# Reading mutations in a minibinder against a Streptomyces TlpA protein

The target is a TlpA family protein disulfide reductase from Streptomyces, possibly a single domain of it.

Target sequence: MRGKVVVVNAWASWCGPCRAEAPGLSLVHKELRGKGLRVVGVNADVSGGKARAFEKDAELLYPSLHDPQGRQLLRIPKGVVNTVGYPFTIIVDPEGRIAAARLGAIDETELKRLVVPLLPA

Starting binder: QRLEDLSPEELIERMRRLMESRGWRFSVEIVDGERVITIIRGEGALPLEAVLPELIAYLRRFAEEARRQ

All structures and outcomes here are computed predictions, and none comes from an experiment.

## 1. p.Leu59Phe/p.Arg60Asp

This variant ranks about level with the starting design. Both positions lie in the binder's second helix. Leu59 rests against target Leu103, and the larger Phe also reaches Val80, Thr83 and Val84. Arg60 only grazes target Val80 and Thr83, while Asp makes no lasting contact. The wider hydrophobic coverage brings no net gain in this pairing, so the starting binder remains the working design.

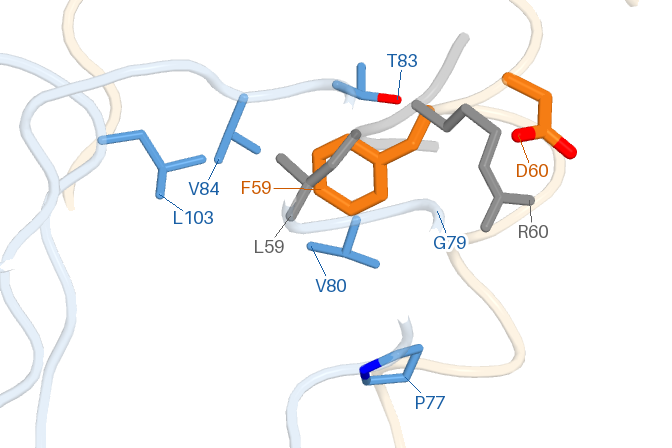
Close-up of p.Leu59Phe/p.Arg60Asp, with old side chains in gray, new ones in orange, and target residues including Val80, Thr83, Val84 and Leu103 in blue. The close-ups each come from a single predicted structure, whose polar contacts are dashed; the discussion ignores those that don't recur across predictions.

## 2. p.Val36Phe/p.Arg41Val

The calculation strongly disfavors this pair, and the model cannot place the binder reliably. Both positions belong to the binder's second strand, which pairs with the target through backbone hydrogen bonds. Val36 lies against target Arg102 and Gly104. Arg41, though near the like charge of target Arg97, forms a salt bridge with Asp93, hydrogen-bonds to the Ile98 backbone and pairs with Ala99. Val cannot make that salt bridge, and Phe may crowd position 36, but the effects cannot be separated here.

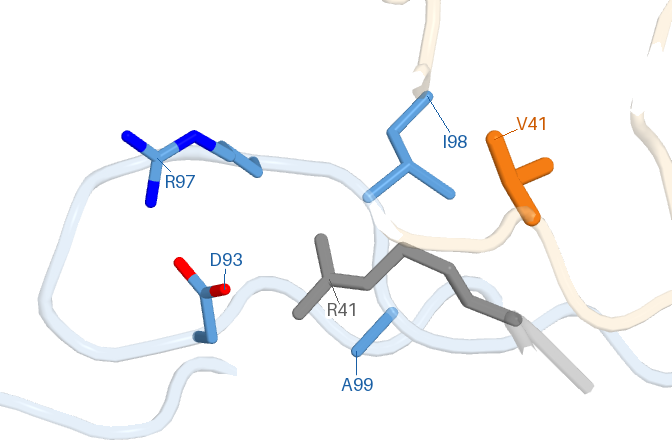
Close-up of p.Arg41Val with target Asp93, Arg97, Ile98 and Ala99.

## 3. p.Glu64Asp

The score is essentially unchanged. Neither Glu nor Asp at this position in the second helix holds a contact with the target, so shortening the side chain while keeping its charge plausibly matters little. The working design keeps Glu64.

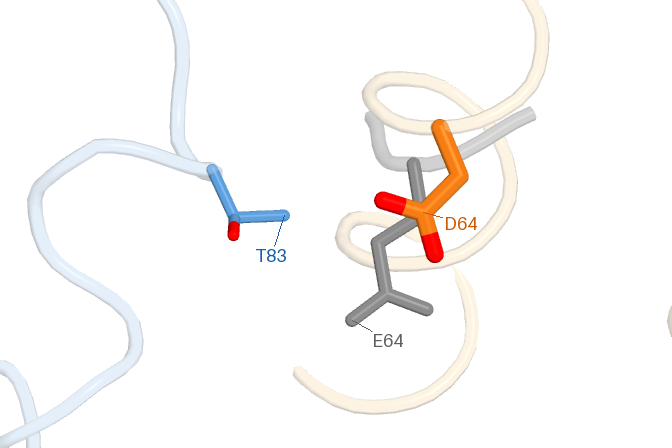
Close-up of p.Glu64Asp with target Thr83.

## 4. p.Arg41Met

By the model, this variant is far less likely to bind, and no dependable docked arrangement emerges. Met keeps much of the length of Arg but has neither its charge nor its side-chain hydrogen-bond donors. With position 41 changed alone, the likely lesson is that the salt bridge to target Asp93 helps anchor the strand.

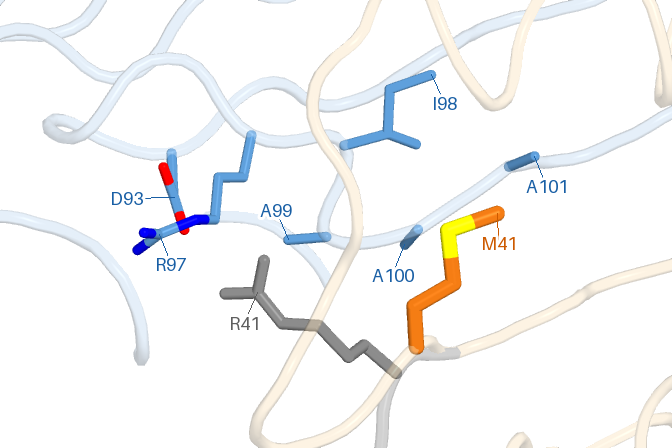
Close-up of p.Arg41Met with target Asp93 and Arg97 through Ala101.

## 5. p.Ala63Val

This variant is superior by the score. Ala63, in the second helix, contacts target Thr83, and Val keeps that partner while offering more nonpolar surface. Binder Ile56 also gains contact with target Val80. A modestly larger side chain may seat the helix more snugly against this patch. The working design now carries Val63.

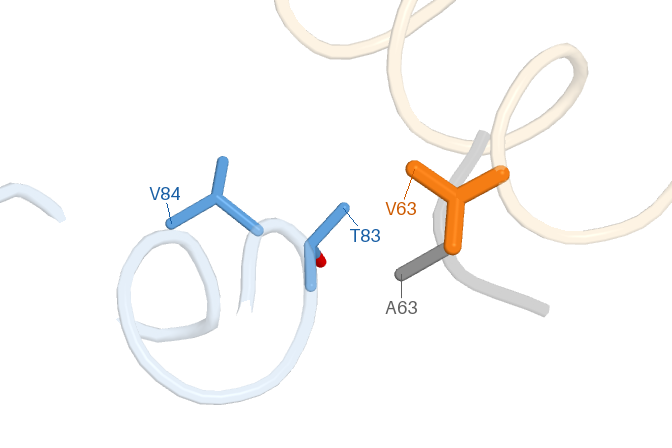
Close-up of p.Ala63Val with target Thr83 and Val84.

## 6. p.Glu29Pro/p.Ile40Ser

Against the updated working design, this variant ranks much worse. Glu29, in the first strand, forms a salt bridge with target Arg102 despite lying near Glu110, and Ile40, in the second, leans on target Leu114. Neither replacement keeps a stable contact. The binder shifts, with its Trp24 leaving target Ile98 and its Leu59 leaving Val84. Pro suits strands poorly and Ser offers little hydrophobic surface, so either could be responsible.

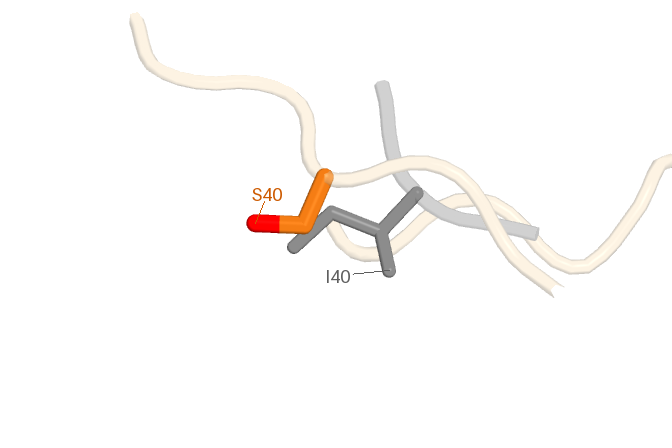
Close-up of p.Ile40Ser, with the old binder overlaid on the new pose and no target residue near enough to draw.

## 7. p.Ile37His/p.Ile40Tyr

The result is markedly inferior by the score. In the second strand, His37 retains the backbone pairing and contact that Ile makes with target Leu103. Tyr40 still meets target Leu114 and adds a hydrogen bond to Glu110, and binder Arg41 now leans on target Arg97. However, binder Trp24 loses target Ile98 and Ala99, and binder Leu59 loses Val84. The rings may fit less well than branched Ile, disturbing packing elsewhere. Both are dropped.

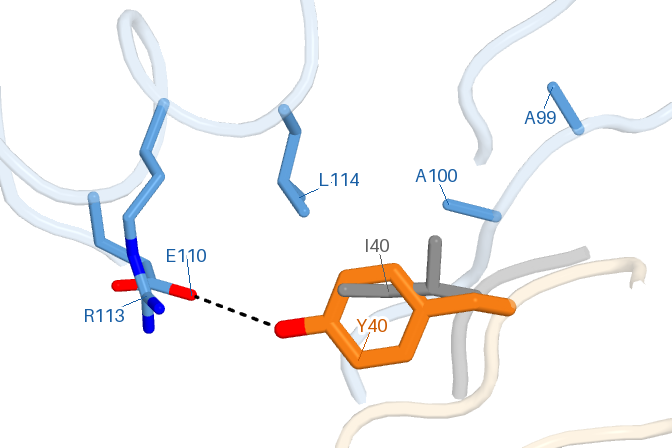
Close-up of p.Ile40Tyr with target residues including Glu110, Arg113 and Leu114.

## 8. p.Glu29Trp/p.Ile39Phe

This combination is heavily disfavored by the calculation, which finds no convincing way to dock it. Trp29 cannot replace the Glu salt bridge to target Arg102. Ile39 sits mid-strand, paired with and pressed against target Ala101, where Phe may be too bulky. Neither mutation is tested alone, so the cause stays open.

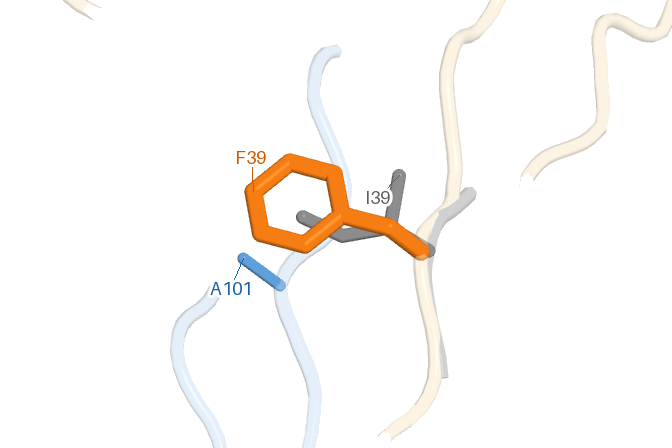
Close-up of p.Ile39Phe with target Ala101.

## 9. p.Arg41Leu

The variant ranks far worse, and the binder's placement becomes uncertain. Leu could in principle cover target Ala99 as Arg does, but it offers nothing to the negative charge of Asp93. As with Met, hydrophobic bulk seems a poor substitute for that interaction. Arg41 stays.

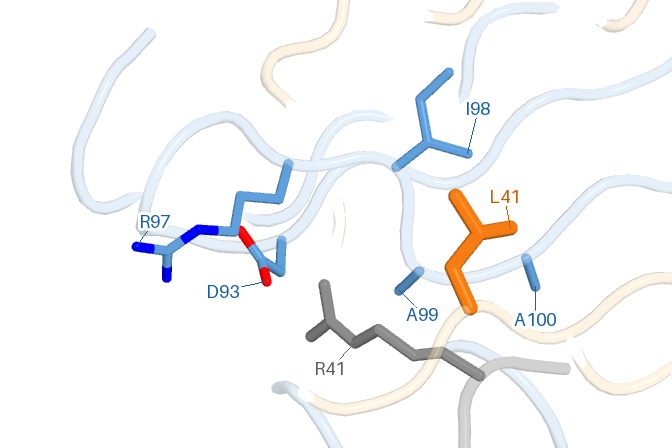
Close-up of p.Arg41Leu with target Asp93 and Arg97 through Ala100.

## 10. p.Arg35Leu/p.Val36Ile

The model makes this variant much less likely to bind. Locally, little changes in the second strand: Arg35 brushes target Leu103, Leu brushes Leu103 and Gly104, and Ile36 keeps the Val contacts with Arg102 and Gly104. Yet the binder moves. Its Glu29 loses the salt bridge to target Arg102, its Trp24 leaves Ala99, and its Ile39 no longer rests on Ala101. Extra bulk at 36 might lever the strand away, though the change at 35 could also be the cause.

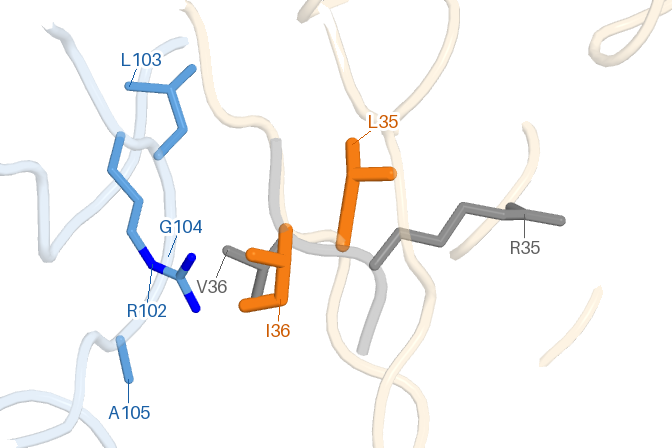
Close-up of p.Arg35Leu/p.Val36Ile with target Arg102, Leu103, Gly104 and Ala105.

## 11. p.Ile37Val

Val ranks worse than Ile here. Backbone pairing and contact with target Leu103 survive, but binder Leu59 loses target Val84. Removing one carbon may loosen the hydrophobic cluster where the binder's strand and helix meet the target. The working design keeps Ile37.

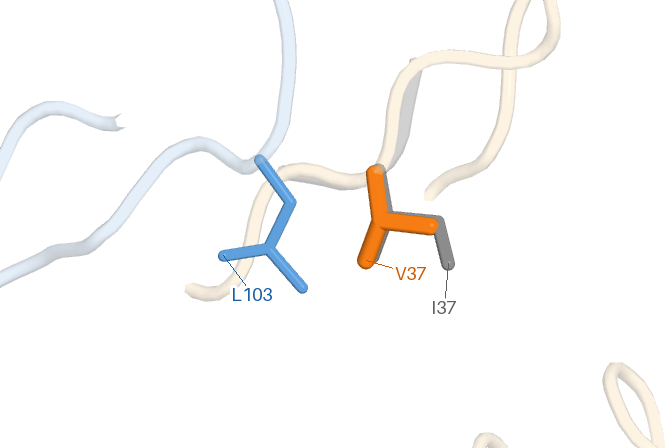
Close-up of p.Ile37Val with target Leu103.

## 12. p.Ile37Tyr

By the score, this variant is far inferior. Tyr also preserves pairing and contact with target Leu103, but binder Ile56 and Leu59 lose target Val80 and Val84, respectively. Since both smaller and larger residues cost helix contacts, position 37 appears to need the particular size and shape of Ile.

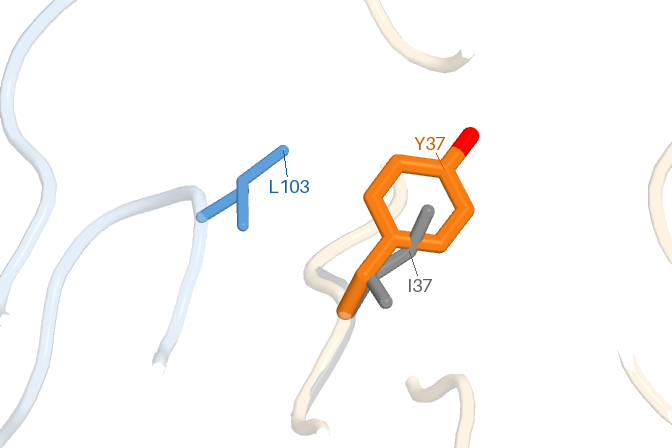
Close-up of p.Ile37Tyr with target Leu103.

## 13. p.Leu52Glu/p.Leu59Tyr

The calculation disfavors these two mutations in the second helix. Leu52 has no persistent target contact, and Glu only skims target Arg75. Leu59 lies against target Val84 and Leu103, whereas Tyr meets Ile98 in a shifted pose. Phe at 59 is tolerated in variant 1, so ring size alone is an unlikely explanation. The Tyr hydroxyl or the new charge at 52 may suit these nonpolar surroundings poorly.

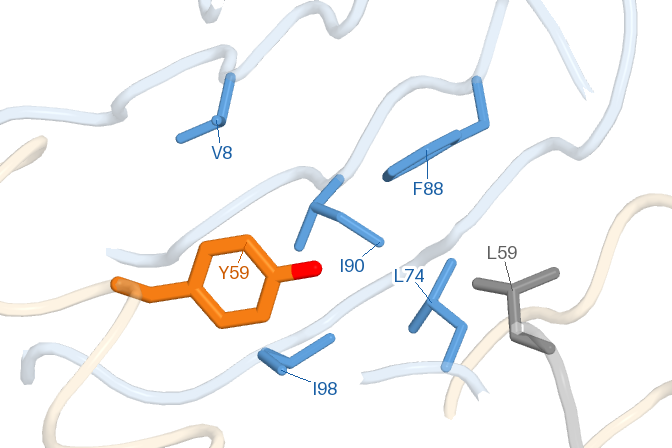
Close-up of p.Leu59Tyr, with the old binder overlaid on the new pose, showing target residues including Leu74, Phe88, Ile90 and Ile98.

## 14. p.Gly42Arg/p.Leu48Phe

This pair is favored by the calculation. Loop position 42 makes no lasting target contact as Gly or Arg. In the second helix, Leu48 touches target Ile98, while Phe reaches Ile76, Ile98 and Ala101. Binder Glu49 gains packing and a salt bridge with target Arg75, and binder Leu52 meets Val80. The ring plausibly fills a hydrophobic recess and settles the helix, although an indirect contribution from Arg42 cannot be excluded. Both mutations join Val63 in the working design.

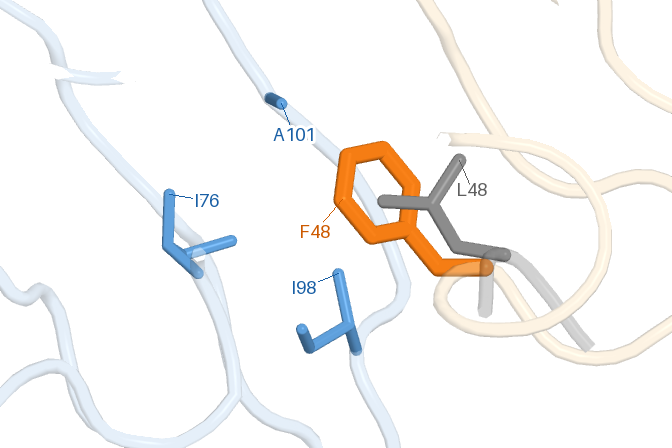
Close-up of p.Leu48Phe with target Ile76, Ile98 and Ala101.

## 15. p.Arg35Asn/p.Arg41Ser

This variant ranks well below the new working design, a large drop. Asn35 gives up the faint Arg contact with target Leu103. Ser41 keeps the pairing with target Ala99 and hydrogen-bonds to the Ile98 and Ala99 backbone, but the Asp93 salt bridge is gone. The binder shifts, separating its Phe48 from target Ile76 and its Glu49 from Arg75. Asn35 may contribute, but the result fits the other Arg41 replacements and suggests that polarity alone is insufficient.

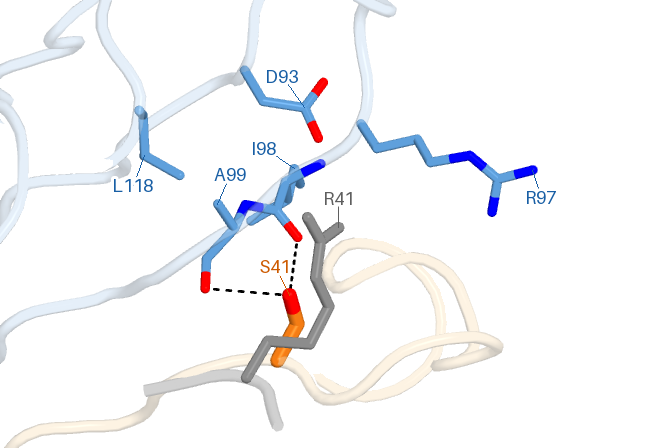
Close-up of p.Arg41Ser with target Asp93, Arg97, Ile98, Ala99 and Leu118.

## 16. p.Val31Ile/p.Arg60Met

By the model, this variant is less likely to bind. Position 31, in the first strand, only brushes target Arg102 as either residue. In the working design, Arg60 rests on and hydrogen-bonds to target Thr83. Met contacts Val80 and Thr83 without that bond, and binder Val63 regains contact with Thr83. Further along, binder Phe48 loses target Ile76 and binder Glu49 loses Arg75. The helix may sit differently, but Asp60 is tolerated in variant 1, so the missing hydrogen bond is an uncertain explanation. Neither mutation is kept.

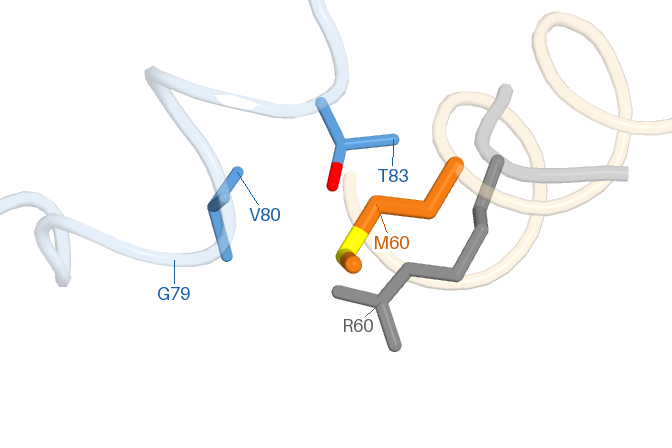
Close-up of p.Arg60Met with target Gly79, Val80 and Thr83.

## What this target wants from a binder

The best design is variant 14, carrying p.Gly42Arg/p.Leu48Phe/p.Ala63Val. It ranks far better than the start, and its interface is predicted with confidence.

Final binder: QRLEDLSPEELIERMRRLMESRGWRFSVEIVDGERVITIIRREGALPFEAVLPELIAYLRRFVEEARRQ

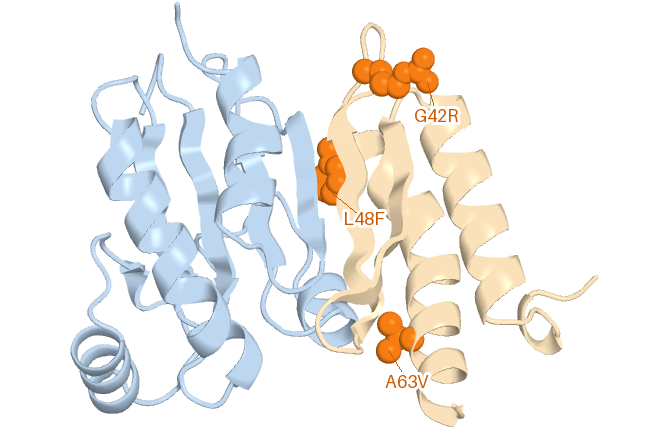
The whole final complex, with the target in pale blue, the binder in pale orange, and side chains that differ from the start as orange spheres.

The predictions favor a binder strand whose residues 37, 39 and 41 pair with target Leu103, Ala101 and Ala99. The clearest side-chain preferences are Arg41, for its salt bridge to target Asp93, and Ile37, against target Leu103. Branched hydrophobic residues at 36, 39 and 40, Glu29 facing target Arg102, and Trp24 over target Ile98 and Ala99 also look worth keeping, though none is tested alone.

Beside the strand, the predictions favor a helix with a mostly hydrophobic face. Binder Phe48 fits among target Ile76, Ile98 and Ala101, while binder Leu52, Ile56 and Leu59 cover the patch formed by target Pro77, Val80, Thr83, Val84 and Leu103. Val is preferred to Ala at 63. Binder Glu49 and Arg60 add polar links to target Arg75 and Thr83.

The calculations argue against uncharged residues at 41, resizing Ile37, and placing rings along the paired strand. They also caution against judging a mutation by its immediate contacts, since several disfavored variants keep those while losing packing elsewhere.